# Substitutions in a nanobody against a FliL family protein

The target is a flagellar basal body-associated FliL family protein from Gammaproteobacteria, possibly a single domain of it.

Target sequence: YVQVRIDIMVMSQQDLSVVEHHQPLIRDAVIELLSKQTEDTLKSLSGREDLRKTLVTTLNETLLPETGKTIIADLLFTKYLYQ

Starting nanobody, numbered sequentially along the chain: QVQLVESGGGSVQAGGSLRLSCAASGNISGIKVMGWFRQAPGKEREGVAALITERGSAYYADSVKGRFTVSLDNAKNTVYLQMNSLKPEDTALYYCAAFEPTDDGGVIGDSKFNYWGQGTQVTVSA

The predicted pose of the binder on its target:
């Protein structure tokens, strides 16, 4: 099991509101991506960095139909506990 | 409580440079992102630059990429915004802001900046 909290970084208040509005969609995409990762990826520092980059890309693609643009600048793993 | 104090604003001709400073004080150990925002008259406040303190990663609005640089002096708890090749469109009130995460038990949060300075004016004349 892994416990994860992700804080999504955006550069405008408008984009922040979009992220807040689409929380269920974003949560589902995060859970789906995490379920596809190997134990080795989830445990390693390089795997965590690759996951962060992939999440940014995936979430921006997920939101693109709703927003018409790429809005997520980065994300932070503010909780990341593997057991 | 975190306090942020901006300085370094002023008037400059187009093509000039300014360096803004933001001194952070108080209980700053939980701050994960420090950033600069600006608000021009009649416009919404927009993000200009941000620095993720743990990684040292910097992010910039497209309108300032290549011209502005954000940096942090950990010894002084001061974040800087070096603004080069300034344009009249850069005229705005510039705010320093900081993000301290809260654990609300959720999986997804956002970097809603929760500490703000009073702002420092930058005016760029043609």
């Amino acid at each position: 099991y892994v416990q994860v909290r992700i804080d999504i970084m955006v550069m405008s208040q408008q984009d922040l509101s979009v992220v807040e509005h689409h929380q269920p969609l974003i949560r589902d995409a995060v859970i789906e991506l995490l379920s596809k990762q190997t134990e080795d990826t989830l445990k390693s520092l390089s795997g965590r960095e690759d996951l962060r980059k992939t999440l940014v890309t995936t979430l921006n693609e997920t939101l693109l139909p709703e927003t018409g643009k790429t809005i997520i600048a980065d994300l932070l793993f503010t909780k990341y506990l593997y057991q | 409580q975190v306090q942020l104090v901006e300085s370094g604003g002023g008037s400059v001709q187009a093509g000039g440079s300014l360096r803004l400073s933001c001194a952070a004080s108080g209980n700053i150990s939980g701050i994960k992102v420090m950033g600069w925002f600006r608000q021009a008259p009649g416009k919404e406040r927009e993000g200009v630059a941000a620095l993720i303190t743990e990684r040292g990663s910097a992010y910039y609005a497209d309108s300032v990429k290549g011209r502005f640089t954000v940096s942090l002096d950990n010894a002084k708890n001061t974040v800087y915004l070096q603004m080069n090749s300034l344009k009249p469109e850069d005229t705005a009130l510039y705010y320093c802001a900081a993000f301290e995460p809260t654990d609300d038990g959720g999986v997804i949060g956002d970097s809603k900046f929760n500490y703000w300075g009073q702002g420092t004016q930058v005016t760029v004349s043609a």

All structures and outcomes here are computed predictions, not measurements.

## V33P + G109D

In simulations of the complex, V33P + G109D is predicted to bind far less favorably than the starting design, which remains the running best. Originally, V33 in the binder's CDR1 grazes target M9 and L76, while G109 in CDR3 forms backbone hydrogen bonds with target I6 and I8. The variant cannot be placed reliably. Proline restricts the backbone and aspartate adds bulk and charge, so either could be responsible.

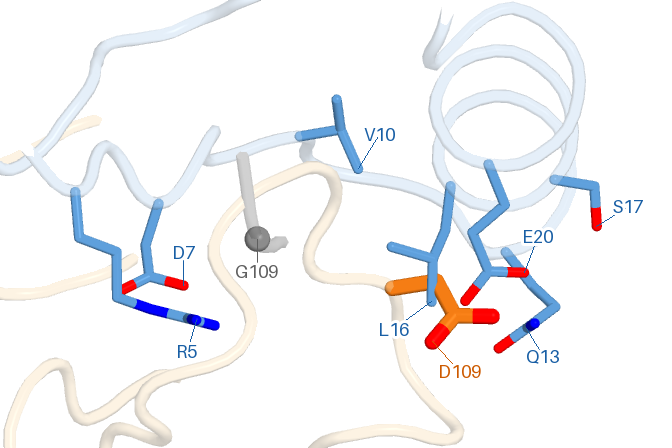
G109D, laid onto the earlier design's pose near target R5, D7 and E20, with the old side chain gray, the new one orange and target residues blue. Here and below, any dashes link polar atoms that lie close in one sampled model; the text follows the consensus of the predictions, so the two can differ.

## I52T

Given I52T, the binder is expected to bind about as well as before, so the running best stands. In CDR2, I52 rests against target M9, D74 and L76, whereas the smaller, more polar threonine reaches only L76. The lost contacts apparently contribute little.

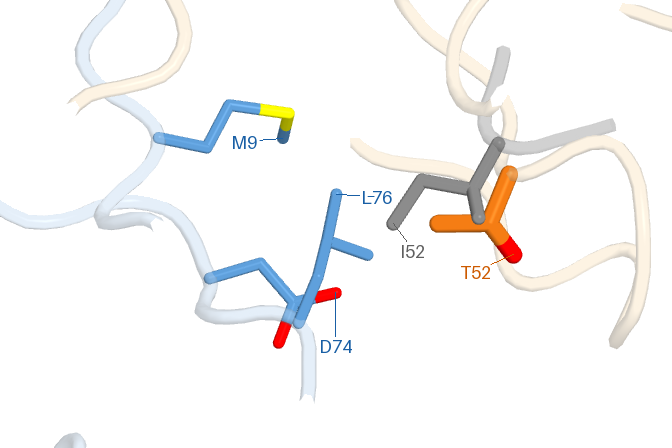
I52T with target M9, D74 and L76.

## G106D

For G106D, predicted affinity shows no real departure from the running best, and the substitution is dropped. This CDR3 position trades a backbone hydrogen bond to target R5 for a salt bridge with target R27. The gain and loss may cancel.

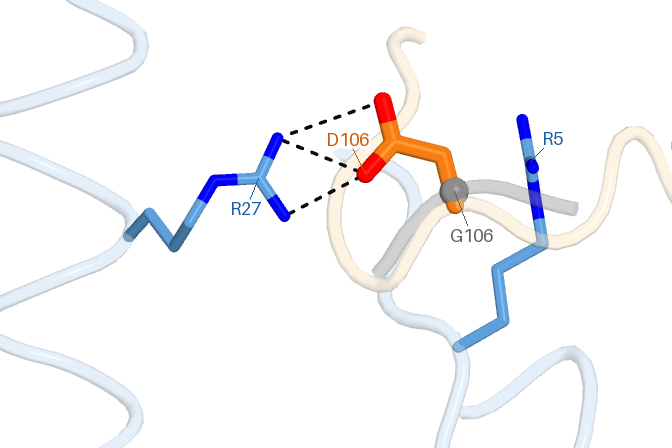
G106D with target R5 and R27.

## K112Y

In a word, the prediction for K112Y is better, and it becomes the running best. The CDR3 lysine only brushes target L16, but tyrosine lies against target S12, Q13 and L16. Its broad ring plausibly covers this surface better than a flexible, charged chain. Binder S111 also gains contact with target D7, although binder Y59 loses its hydrogen bond to target D74.

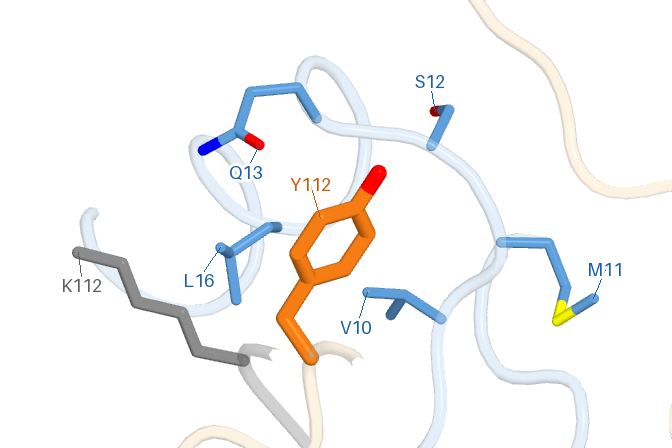
K112Y with target S12, Q13 and L16.

## A50V + D104L

Modelled binding is impaired with A50V + D104L, so neither is kept. In CDR2, valine turns alanine's faint contact with target M9 and M11 into real packing. In CDR3, leucine gives up D104's salt bridge and hardly meets target R5, and binder G106 loses its hydrogen bond to that arginine. The polar losses may outweigh the packing, but the two effects cannot be separated.

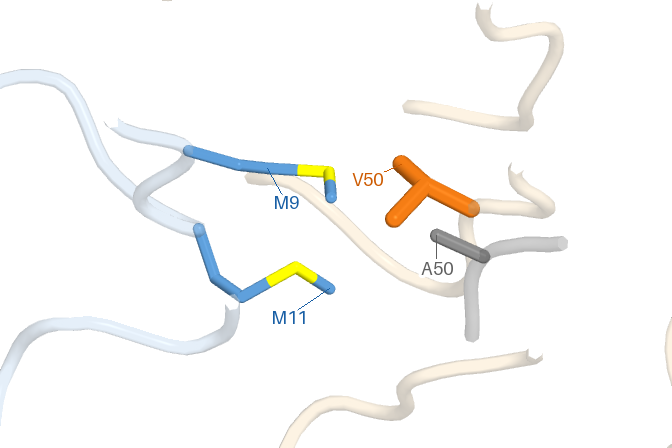
A50V with target M9 and M11.

## S111G + Y112N

In complex with the target, S111G + Y112N is computed to bind far less favorably than the running best and is discarded. Binder S111 hydrogen-bonds to the backbone of target D7 and I8 and touches M9, while glycine only skims target Q13 and L16. Asparagine retains just a trace of Y112's contact with L16. Losing both a strand anchor and an aromatic surface probably loosens this end of CDR3.

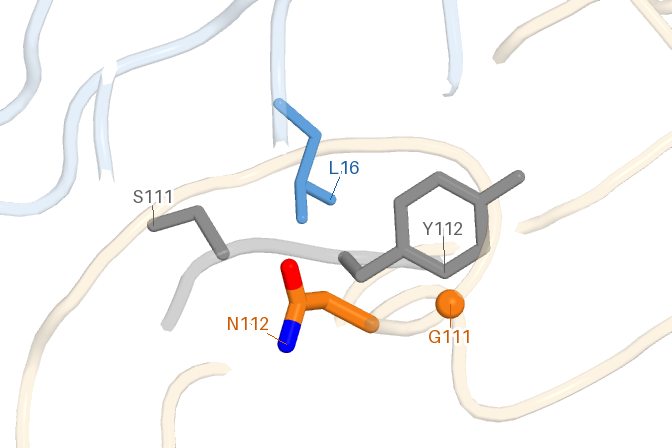
S111G + Y112N near target L16, with the old binder laid onto the new pose.

## R55G + G109V

With R55G + G109V, the binder is expected to bind far worse, and the running best is retained. R55 in CDR2 forms a salt bridge with target D74, though it also lies against the like-charged target R52. Glycine cannot supply that bridge, and valine adds a branched side chain where binder G109 pairs with the target backbone. No dependable structure emerges to show which matters more.

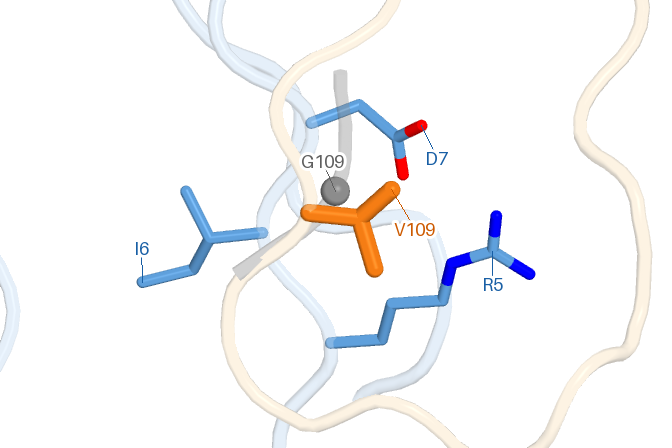
G109V with target R5, I6 and D7.

## D104E

The predicted affinity of D104E is level with the running best, so aspartate stays. The longer glutamate keeps the charge but replaces the salt bridge to target R5 with a backbone hydrogen bond, and binder G105 adds another. R5 seems to accept different arrangements of polar partners.

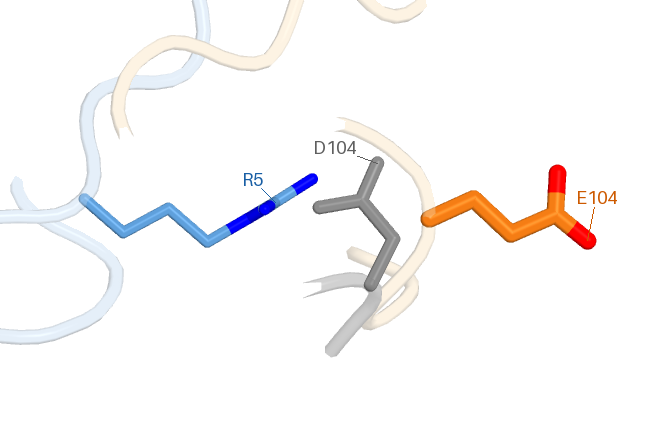
D104E with target R5.

## Y59W + I108V

Summed up in a word, Y59W + I108V is predicted to be better, and both enter the running best. In CDR2, tryptophan covers the same target residues as tyrosine, M9, M11 and A73, with a larger ring. In CDR3, I108 touches target I8, R27 and V30, whereas valine touches I6, I8 and V30, a wholly hydrophobic set. Either change could improve the fit, and neither is tested alone.

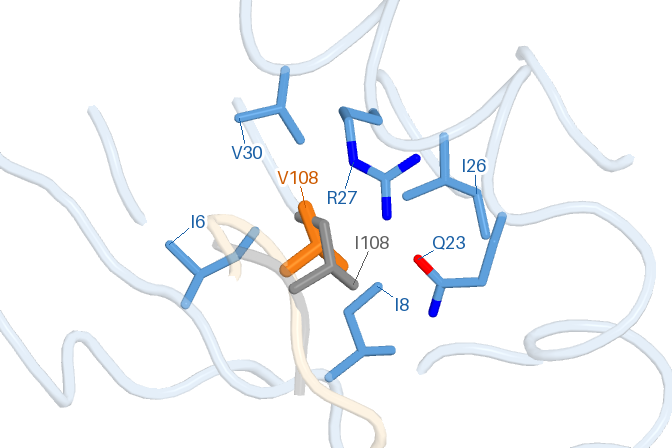
I108V with target I6, I8, R27 and V30.

## V107L

Computed binding is improved with V107L, making it the running best. Binder V107 contributes a backbone hydrogen bond with target I6. Leucine keeps it and also reaches target V4 on a strand and V30 and I31 on a helix. Its extra length probably buries more of this hydrophobic patch without upsetting the backbone pairing.

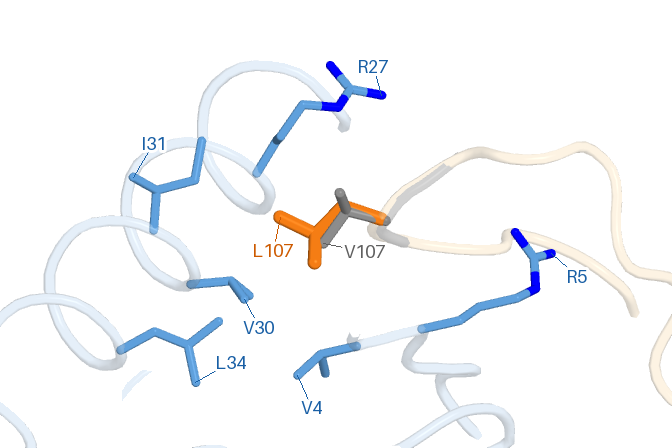
V107L with target V4, V30 and I31.

## D110F

In the modelled complex, D110F binds about as favorably as the running best and is not adopted. Binder D110 sits against target E20, an apparently awkward meeting of negative charges. Phenylalanine removes that and contacts target I8, V19, Q23 and I26. These contacts look helpful and do not explain the flat result.

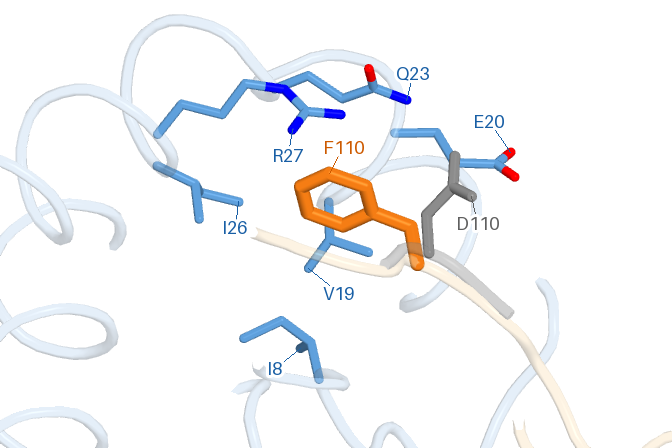
D110F with target I8, V19, E20, Q23 and I26.

## G109V

Given G109V alone, the binder is predicted to bind worse, so glycine stays. Valine preserves the backbone bond with target I6, adds one with I8 and leans on R5. However, the salt bridges from binder D103 to target K79 and binder D104 to target R5 disappear, as does binder W59's contact with target M9. A side chain here may displace the loop, which would also fit the earlier variants containing G109D or G109V.

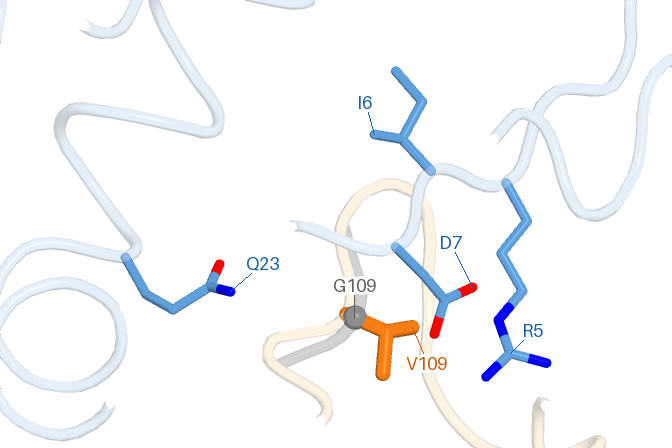
G109V with target R5, I6 and D7.

## T102G

Predicted affinity for T102G stays close to the running best, which is unchanged. T102 in CDR3 makes a backbone hydrogen bond to target R5, while glycine makes only glancing contact. That bond appears dispensable, perhaps because binder D104 and G106 still engage R5.

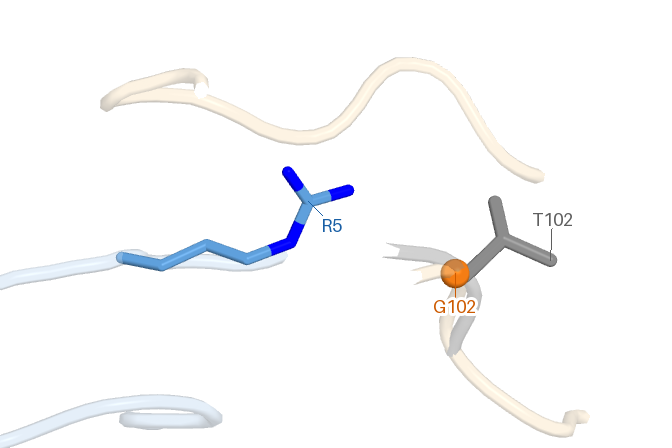
T102G with target R5.

## I52Y + G105L

The short verdict on I52Y + G105L is far worse predicted binding, and both are set aside. Tyrosine keeps I52's contacts with target D74 and L76 but loses M9. Leucine in CDR3, like the glycine before it, scarcely meets target R5. Binder A50 and W59 also lose contact with target M11 and M9, respectively. The bulky ring may unsettle CDR2, though leucine could equally strain CDR3.

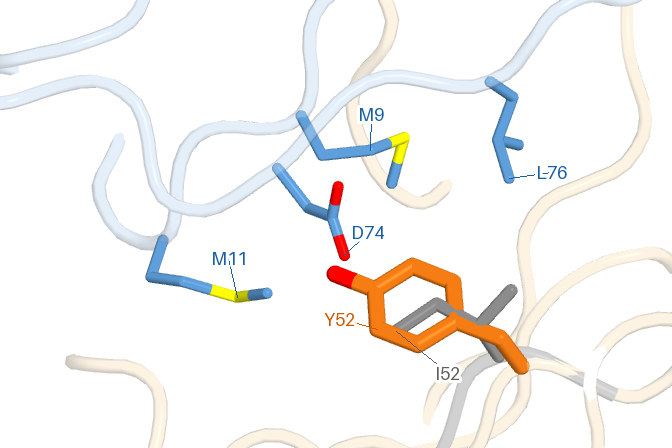
I52Y with target M9, M11, D74 and L76.

## T102D + D103E

Binding is predicted to be essentially unchanged with T102D + D103E, so neither is carried forward. Binder D102 keeps threonine's backbone bond to target R5 and adds a salt bridge, while binder D104 loses its own. Binder E103 gives up the bridge to target K79 and only grazes R5. The acidic loop seems to swap partners without net gain.

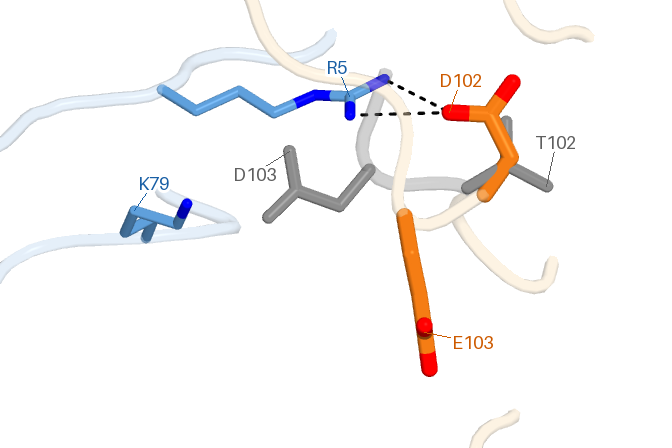
T102D + D103E with target R5 and K79.

## D103R + D104Y

In simulations, D103R + D104Y is predicted to bind less favorably than the running best and is rejected. Binder R103 loses the salt bridge to target K79 and finds no stable partner. Binder Y104 replaces the bridge to target R5 with a backbone hydrogen bond. Since the earlier glutamate variants tolerate losing these bridges, the cost may come from removing negative charge, and adding positive charge, beside basic target residues.

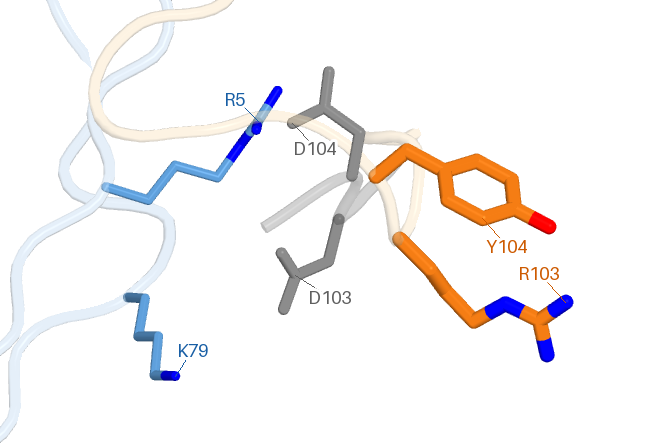
D103R + D104Y with target R5 and K79.

## L107Y

With L107Y, the binder is expected to bind worse, so leucine stays. Tyrosine retains the backbone bond with target I6 and the contact with I31, but exchanges target V4 and V30 for R27. The rigid ring probably fits poorly into a patch that leucine fills and valine is too short to reach.

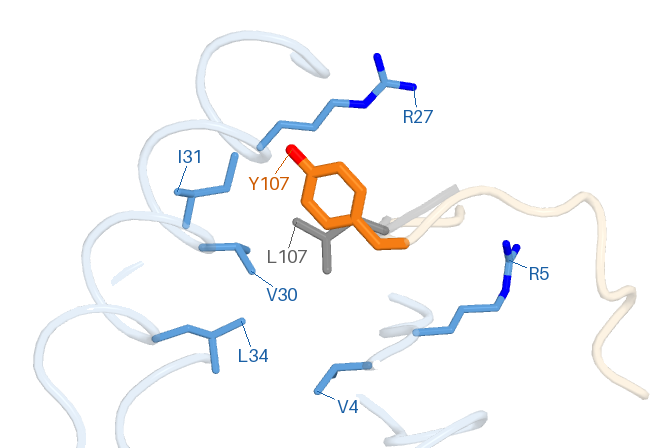
L107Y with target V4, R27, V30 and I31.

## The final design

The best design overall carries Y59W + V107L + I108V + K112Y. It is predicted to bind far better than the start, with moderate confidence in the modelled interface.

Final sequence: QVQLVESGGGSVQAGGSLRLSCAASGNISGIKVMGWFRQAPGKEREGVAALITERGSAWYADSVKGRFTVSLDNAKNTVYLQMNSLKPEDTALYYCAAFEPTDDGGLVGDSYFNYWGQGTQVTVSA

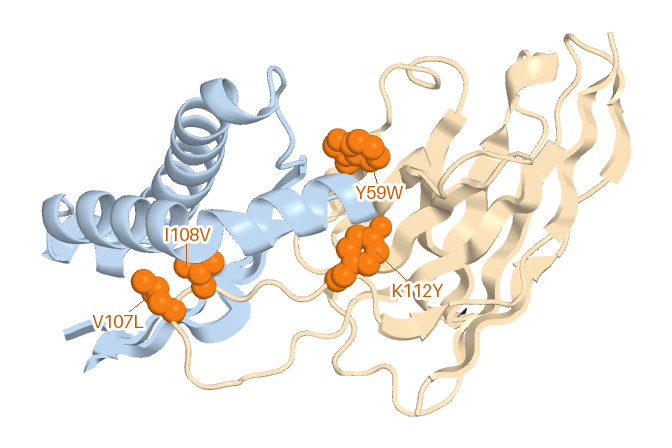
The final complex, with the target pale blue, the binder pale orange and side chains that differ from the start as orange spheres.

## What this target wants from a binder

The predictions favor a CDR3 that pairs its backbone with the target strand around I6, using binder positions 107 and 109. Leucine at 107 suits the hydrophobic patch of target V4, V30 and I31, and tyrosine at 112 covers target V10, S12 and L16. Tryptophan at 59, over target M9, M11 and A73, and valine at 108, against target I8 and I26, are supported only as a pair.

Acidic residues around binder positions 102 to 104 complement target R5 and K79, although individual salt bridges seem negotiable. Binder R55 pairs with target D74, but its contribution is never isolated.

The predictions argue against enlarging G109, placing tyrosine at 107 and stripping the loop's negative charge. They also disfavor shrinking S111 and Y112 together or adding bulk at both 52 and 105. Extra contacts alone, as with D110F, need not improve predicted binding.